# Reshaping an antibody against an ArsR family regulator

An arginine on a loop between two strands stands out at this site, where both antibody chains reach it. It belongs to an ArsR family transcriptional regulator from an unclassified Brevundimonas, and the binder is an antibody Fv. Every structure and ranking here is computed, so these verdicts on binding are predictions rather than measurements.

Target sequence: MDQDAAITAFGALATPSRVDILRLLATQAPPEGLKSGEIARRLNVQQNTLSTQLMMLSHARLVLHRREGRSIFYRLDRENLRALADFILVDCGGGSVEAKRRRAA

Starting heavy and light chains: VH: QVQLVQSGAEVKKPGASVKVSCKASGYTFTDYNIHWVRQAPGQGLEWMGTIHPEEDFINYAQKFQGRVSMTRDTSTSTVYMELSSLRYEDTAVYYCARQDPGDDDEYDDSLFARLEYWGQGTLVTVSS VL: QSVLTQPASVSGSPGQSITISCTGTSSDFEDDYVVSWYQQHPGKAPKLMIYEDDERPSGVSSRFSGSKSGNTASLTISGLQAEDEADYYCFSEGSDFTYVFGGGTKLTVL

The predicted pose of the binder on its target:
Amino acid sequence: MDQDAAITAFGALATPSRVDILRLLATQAPPEGLKSGEIARRLNVQQNTLSTQLMMLSHARLVLHRREGRSIFYRLDRENLRALADFILVDCGGGSVEAKRRRAA
Amino acid sequence: QVQLVQSGAEVKKPGASVKVSCKASGYTFTDYNIHWVRQAPGQGLEWMGTIHPEEDFINYAQKFQGRVSMTRDTSTSTVYMELSSLRYEDTAVYYCARQDPGDDDEYDDSLFARLEYWGQGTLVTVSS
Amino acid sequence: QSVLTQPASVSGSPGQSITISCTGTSSDFEDDYVVSWYQQHPGKAPKLMIYEDDERPSGVSSRFSGSKSGNTASLTISGLQAEDEADYYCFSEGSDFTYVFGGGTKLTVL
Repeated sequence: MDQDAAITAFGALATPSRVDILRLLATQAPPEGLKSGEIARRLNVQQNTLSTQLMMLSHARLVLHRREGRSIFYRLDRENLRALADFILVDCGGGSVEAKRRRAA
Repeated sequence: QVQLVQSGAEVKKPGASVKVSCKASGYTFTDYNIHWVRQAPGQGLEWMGTIHPEEDFINYAQKFQGRVSMTRDTSTSTVYMELSSLRYEDTAVYYCARQDPGDDDEYDDSLFARLEYWGQGTLVTVSS
Repeated sequence: QSVLTQPASVSGSPGQSITISCTGTSSDFEDDYVVSWYQQHPGKAPKLMIYEDDERPSGVSSRFSGSKSGNTASLTISGLQAEDEADYYCFSEGSDFTYVFGGGTKLTVL
């Protein structure tokens, strides 16, 4: 992951509400993800606000979206989240990939 | 009643900047996205971008990246669109419009951009 | 969608029905995208006529209906009246949370 992509991702994570979305998707979403309306209900957030937050997370490549009819399903971009973690621990911190794998396990 | 009232017409020279305001009333300003749309004389509607006032998040049309800036002032319930490095083809009526949610909470409002309420339009003329 | 294609003009006589088409470029246009339709009289701001392909806002006549099949959305106006003479635009998502209007269709009532 290059530095510009990492900075964009950190910016997208810089509020509690967007972190809450990622935690919800990580812990409670089925493999196909959740619709924005369901995420909004579970987090008690206005739907326009939640849709914008999901746009910000998608733009930062922290969530993926898939359209199905008149709905969008959102799920974590787990591959890119791991790449962001590797950027912190390897490119910035000088840590080894093996050390990050042990902590993730 | 929802109202969007825009600033008055402007005449600018090429290379200048213009800043158009859109004052919202009759609703909770920070709950709804605002879109900017322009229309050159005799031409169709062109989407320029969207601002979410609560998050201060903007999504710009790629054509305008680097020349457009959208901001808001929550204390006056006002959004602004500033277009820089003006060209003759930027002569247009500029509209603000409020995005409303869809009818079904299973639908993602970002797909629709349901633009129910519009400002009256602001004519910007670029001439030498 | 990168482009929404509309006919430049359509015409009809009072009392007839007319249909304005809006053709998307994506193979998933029918299932994955929704369209809204706007009416614009000269010198006026656009007015929302249809959203979510086929829903009418409060205060819009039931003479206006929308549909979408394949890669084409349609606005149908039945019982055509003189005041229906206007420009009509379709509107949908472009790429990744961007949006695009169709080129517009001038409706003439003869």

Numbering runs sequentially along each chain. Antibody residues are marked heavy or light, and all others are the target's. That arginine is Arg70, and beside its loop lies a helical surface that includes Gln47, Asn48, Thr52 and Met55. Each step is compared with the working design, the best so far.

## Step 1: heavy S110T

Heavy S110T leaves the ranking about level and is not kept. In CDR-H3, the serine only grazes target Ser51, Met55, Ile72 and Tyr74. Threonine adds a methyl group but remains at the edge of contact.

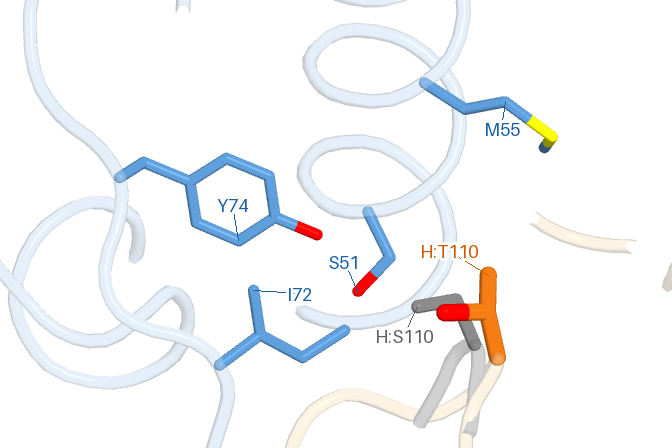
Heavy S110T beside target Ser51, Met55, Ile72 and Tyr74, with the old side chain gray, the new one orange and target residues blue. Throughout, dashed lines are the polar contacts of just the one model drawn; the text follows the consensus of the predictions, so the two can differ.

## Step 2: heavy E106A/light D31Q

With heavy E106A/light D31Q, the design ranks about the same, so neither swap stays. Alanine gives up heavy Glu106's salt bridges to target Lys35 and Arg41 and its backbone hydrogen bond to Ser71. Light residue 31, in CDR-L1, had scarcely reached the target. The contacts do not explain why these losses cost so little.

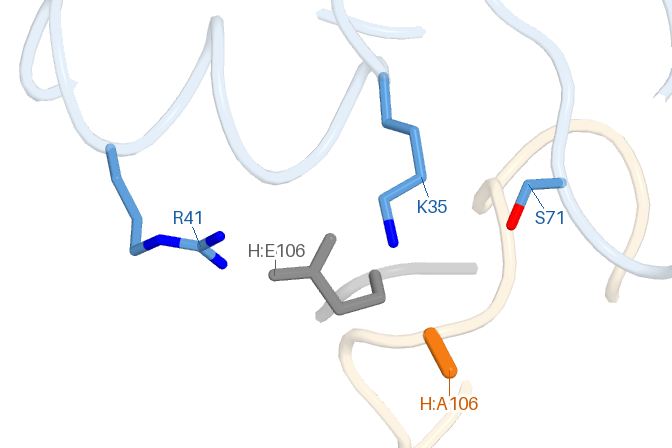
Heavy E106A with target Lys35, Arg41 and Ser71.

## Step 3: heavy E106D/S110Y

Heavy E106D/S110Y ranks better and becomes the working design. The shorter acid at heavy 106 retains only the bridge to target Arg41, and heavy Asp105 loses its own bridge there. Heavy Tyr110, however, rests against target Met55 and Ile72. Its ring plausibly fills nonpolar space that serine and threonine could not, though the swaps are not tested separately.

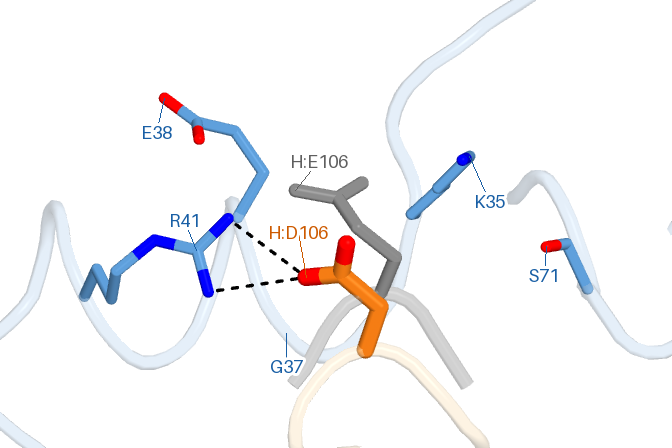
Heavy E106D near target Lys35, Glu38, Arg41 and Ser71.

## Step 4: heavy Y107G/light D32P

Heavy Y107G/light D32P makes little difference to the ranking and is set aside. Glycine loses heavy Tyr107's contacts with target Gln47 and Arg70. Light Pro32 keeps a backbone hydrogen bond to target Arg67 but drops the bond to Gly69. A salt bridge gained between light Asp54 and target Arg70 may partly compensate.

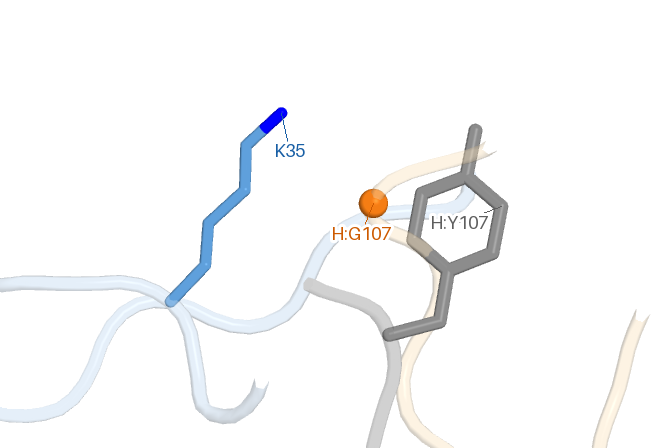
Heavy Y107G near target Lys35, with the old binder laid onto the new pose.

## Step 5: heavy F57L/D106E/L111F

The combination heavy F57L/D106E/L111F ranks worse and is dropped. Heavy Leu57, in CDR-H2, still covers target Met55, Met56 and His59, and heavy Glu106 still pairs with Arg41. The clearest change is at heavy 111, where leucine lay against target Arg67, Arg70, Ser71 and Ile72, while phenylalanine meets only Ile72. A rigid ring may fit this spot poorly.

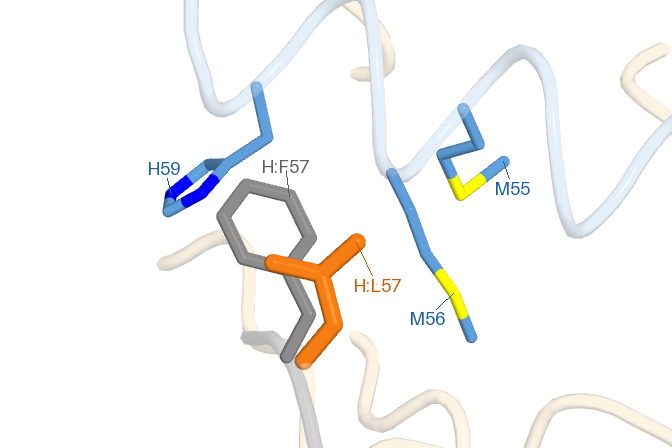
Heavy F57L with target Met55, Met56 and His59, the old binder overlaid on the new pose.

## Step 6: light Y33V/F97A

Light Y33V/F97A ranks far worse, and the working design stands. Light Tyr33 had leaned on target Arg67, and light Phe97, in CDR-L3, on Met55, Ser58 and His65. The variant cannot be placed reliably on the target. Losing this much aromatic surface is a likely cause, but either swap could dominate.

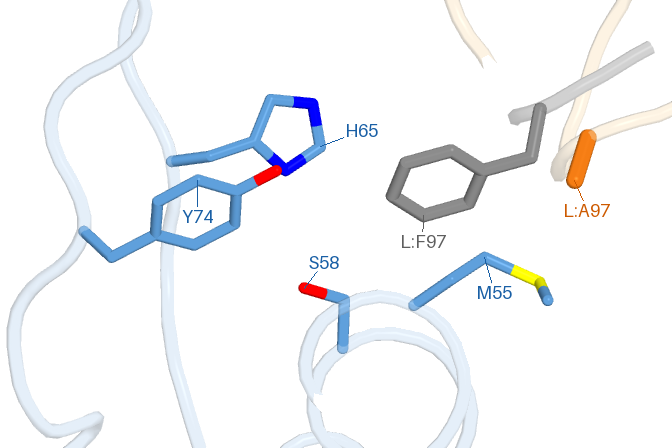
Light F97A with target Met55, Ser58, His65 and Tyr74.

## Step 7: heavy D109E/L111E

Heavy D109E/L111E ranks worse and goes no further. Heavy Asp109 had only brushed the target, whereas heavy Leu111 was nestled against Arg67, Arg70, Ser71 and Ile72. No dependable arrangement emerges for the variant. An acid near arginines looks attractive, but leucine's nonpolar fit may matter more here.

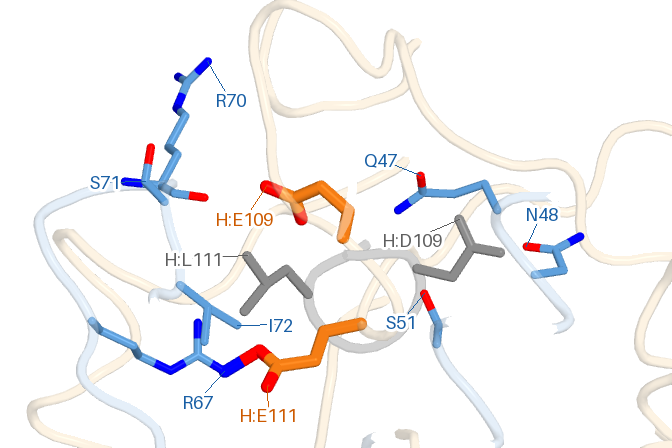
Heavy L111E and D109E with target Gln47, Asn48, Arg67, Arg70 and Ile72.

## Step 8: heavy D109Y

On its own, heavy D109Y ranks better and is carried forward. Tyrosine lies against target Gln47 and Asn48, which aspartate hardly reached, and its broad ring probably suits their flat amide groups. Elsewhere, heavy Thr30 gains a backbone hydrogen bond to target Asn48, and heavy Asp105 recovers its bridge to Arg41.

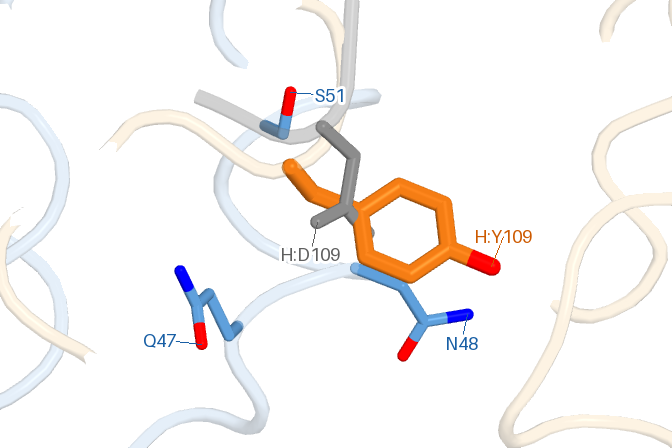
Heavy D109Y with target Gln47, Asn48 and Ser51.

## Step 9: heavy D108V

Heavy D108V ranks far worse and is discarded. Aspartate hydrogen-bonds to target Ser36 and Ser51 while sitting against Ile72. Valine's side chain cannot accept hydrogen bonds, and the predicted placement becomes uncertain. This single swap suggests that the aspartate anchors CDR-H3.

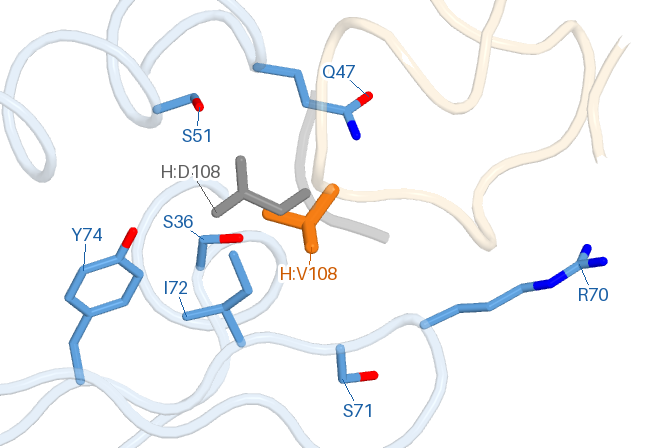
Heavy D108V near target Ser36, Ser51 and Ile72, with the variant laid onto the earlier design's pose.

## Step 10: heavy Y109F/light D31I

A worse ranking follows heavy Y109F/light D31I, so neither is adopted. Heavy Phe109 stays on target Asn48 and gains a backbone hydrogen bond to Ser51 but leaves Gln47, while heavy Asp108 loses its bond to Ser36. Light Ile31 makes no lasting contact. The tyrosine hydroxyl may help seat the loop, although the light swap clouds that inference.

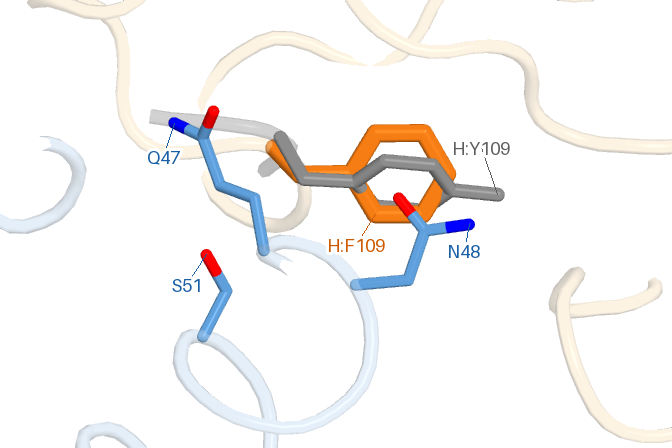
Heavy Y109F with target Gln47, Asn48 and Ser51.

## Step 11: heavy D108G/Y109E

Heavy D108G/Y109E ranks far worse and is rejected. Glycine abandons target Ser36, Ser51 and Ile72, and glutamate leaves Gln47 and Asn48 to skim Ile72 and Tyr74. Heavy Tyr110 also slips off target Met55. Removing the anchor and its neighbouring ring together appears to unseat the loop.

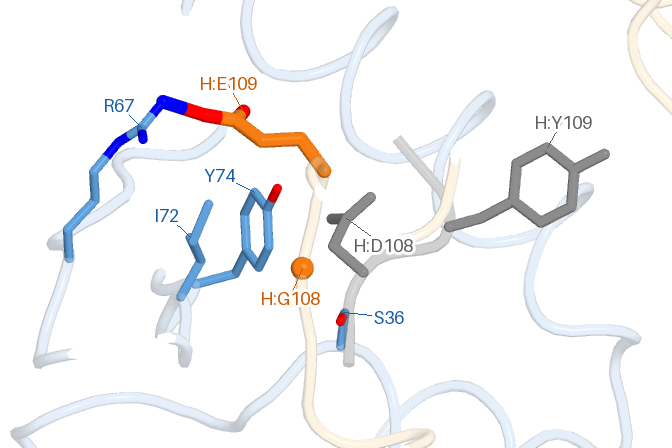
Heavy Y109E and D108G with target Ser36, Arg67, Ile72 and Tyr74, the old binder overlaid on the new pose.

## Step 12: heavy D105E/F112V

Heavy D105E/F112V ranks better, and both swaps join the working design. The longer acid keeps the bridge to target Arg41 and adds a backbone hydrogen bond to Gln47. Heavy Asp106 and Tyr107 gain bonds to target Ser71 and Arg70, respectively, while CDR-H1 loses bonds to Asn48. Heavy 112 has no stable target contact in either form, so any contribution is probably through loop shape.

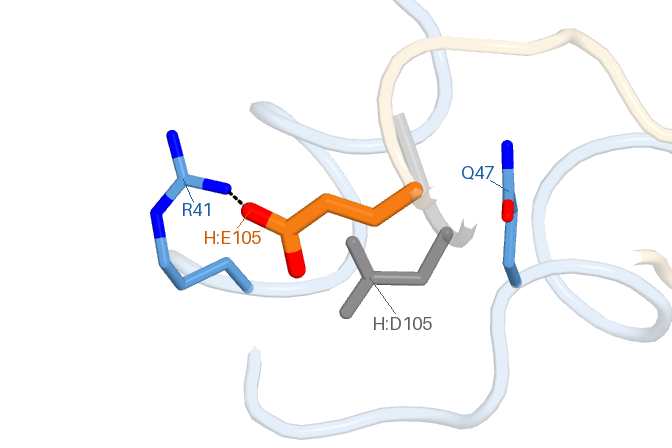
Heavy D105E with target Arg41 and Gln47.

## Step 13: heavy Y107H/L111V

The pair heavy Y107H/L111V ranks better and is kept. Histidine still rests on target Arg70, without tyrosine's hydrogen bonds, and valine retains Arg67, Arg70 and Ile72. Elsewhere, heavy Asp108 bonds again to target Ser51, heavy Asp31 reaches Gln46 and heavy Phe57 meets Met56. The smaller side chains may let their neighbours settle, since neither adds contacts itself.

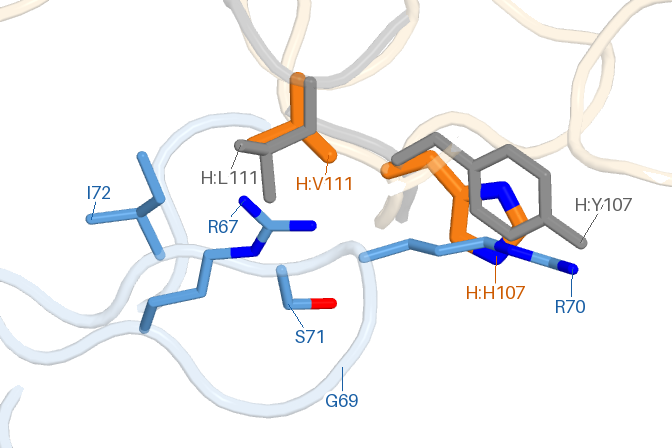
Heavy L111V and Y107H with target Arg67, Arg70, Ser71 and Ile72.

## Step 14: heavy D106T/light E52Q

Heavy D106T/light E52Q ranks far worse, leaving the working design unchanged. Heavy Asp106 had paired with target Lys35, and light Glu52, in CDR-L2, with Arg70. Both neutral replacements merely graze Arg70. Lost charge pairing is a plausible cause, but alanine at heavy 106 was tolerated in step 2, so that position alone may not account for it.

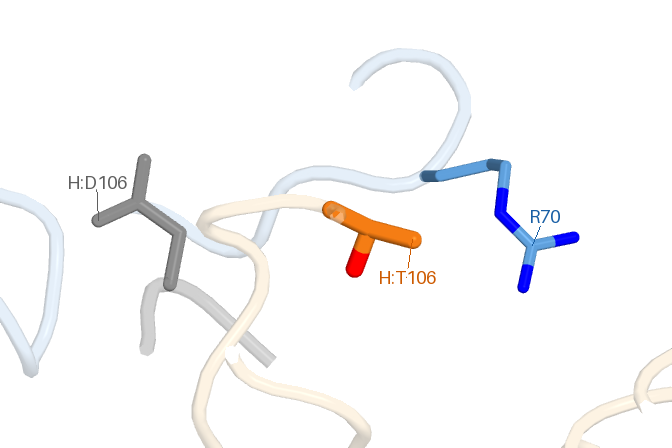
Heavy D106T near target Arg70, with the old binder laid onto the new pose.

## Step 15: heavy Y109N/light E52R

With heavy Y109N/light E52R the design ranks far worse, and both are dropped. Heavy Asn109 hydrogen-bonds to target Asn48 but loses Gln47. Light Arg52 replaces the salt bridge to target Arg70 with a like charge, which probably repels it. The antibody shifts, and heavy Asp108 loses hold of target Arg70 and Ile72.

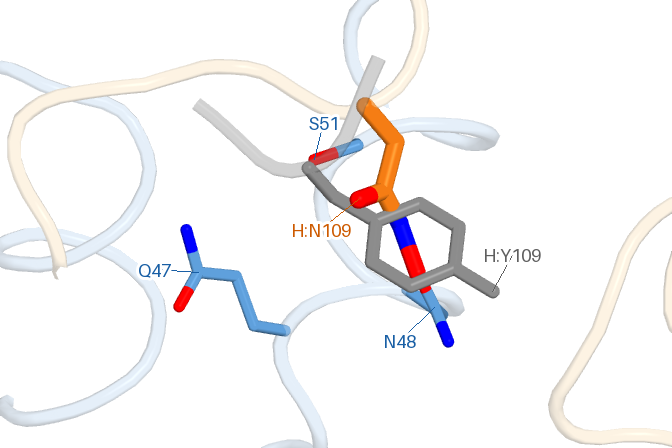
Heavy Y109N with target Gln47, Asn48 and Ser51.

## Step 16: heavy E54G/F57M/V111L

Heavy E54G/F57M/V111L ranks better and becomes the working design. Glycine removes an acid that hardly met target Thr49. Heavy Met57 covers target Thr52, Met55 and Met56 as phenylalanine did, and the restored heavy Leu111 keeps valine's partners. The gains lie nearby, as heavy Glu55 settles against target Thr49 and Gln53, and heavy Asp106 bridges to Arg41. Added flexibility in CDR-H2 may help, but no swap can be singled out.

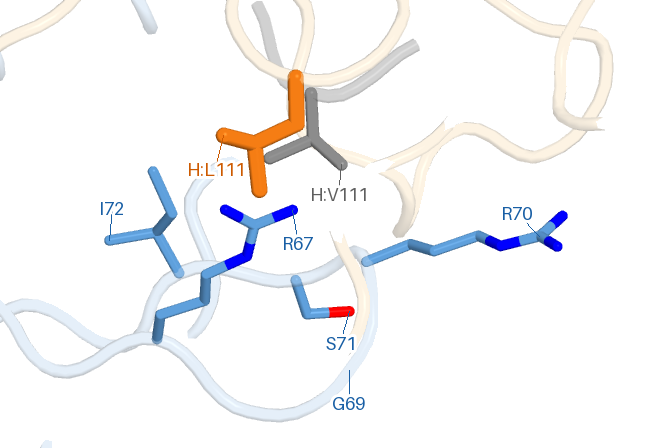
Heavy V111L with target Arg67, Arg70, Ser71 and Ile72.

## Step 17: heavy D106T/Y109D/light F97W

Heavy D106T/Y109D/light F97W ranks far worse and is not retained. Threonine still touches target Lys35 but forfeits the bridges to Lys35 and Arg41 and the bond to Ser71. Heavy Asp109 bonds to the backbone of target Asn48 but lacks the ring. Light Trp97 keeps target Met55, trading Ile72 for Ser58 and His59. Any of these changes could contribute.

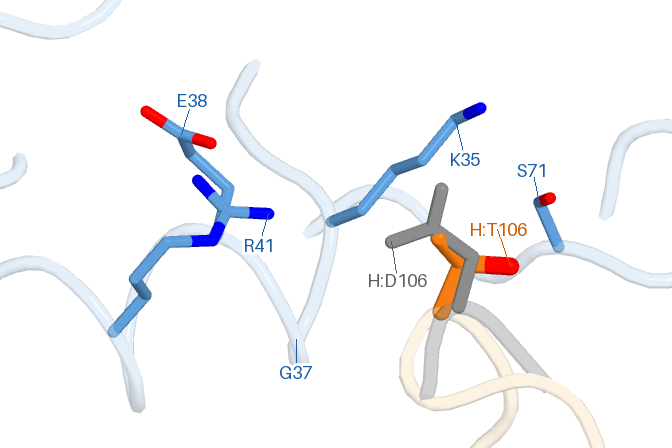
Heavy D106T near target Lys35, Glu38, Arg41 and Ser71.

## The resulting design

The best design is that of step 16, which ranks far better than the start and has a confidently predicted interface. It carries heavy E54G/F57M/D105E/E106D/Y107H/D109Y/S110Y/F112V, with the light chain unchanged.

Final sequences: VH: QVQLVQSGAEVKKPGASVKVSCKASGYTFTDYNIHWVRQAPGQGLEWMGTIHPGEDMINYAQKFQGRVSMTRDTSTSTVYMELSSLRYEDTAVYYCARQDPGDDEDHDYYLVARLEYWGQGTLVTVSS VL: QSVLTQPASVSGSPGQSITISCTGTSSDFEDDYVVSWYQQHPGKAPKLMIYEDDERPSGVSSRFSGSKSGNTASLTISGLQAEDEADYYCFSEGSDFTYVFGGGTKLTVL

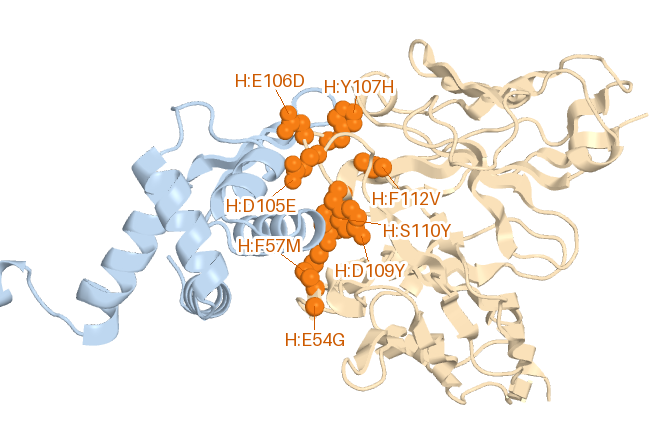
The final complex, with the target pale blue, the binder pale orange and side chains that differ from the start as orange spheres.

## What this target wants

The predictions favor a CDR-H3 that combines acids with close packing. The best-supported choices, each tested alone, are aspartate at heavy 108, by target Ser36 and Ile72, and tyrosine at heavy 109, by Asn48. Evidence from combined swaps supports tyrosine at heavy 110 over target Met55, and leucine or valine at heavy 111 against Arg67, Arg70 and Ile72. Heavy Met57 and light Phe97 complete the nonpolar cover around target Met55.

Around this core, the favored design meets positive charges with acids: heavy Glu105 and Asp106 at target Arg41 and Lys35, heavy Glu55 at Arg18, light Glu52 and Asp53 at Arg70, and light Glu93 at Arg67.

The predictions argue most clearly against replacing heavy Asp108. With less certainty about individual swaps, they also disfavor small polar or acidic residues at heavy 109, phenylalanine or glutamate at heavy 111, threonine at heavy 106, loss of the acid at light 52, and removing the rings at light 33 and 97 together.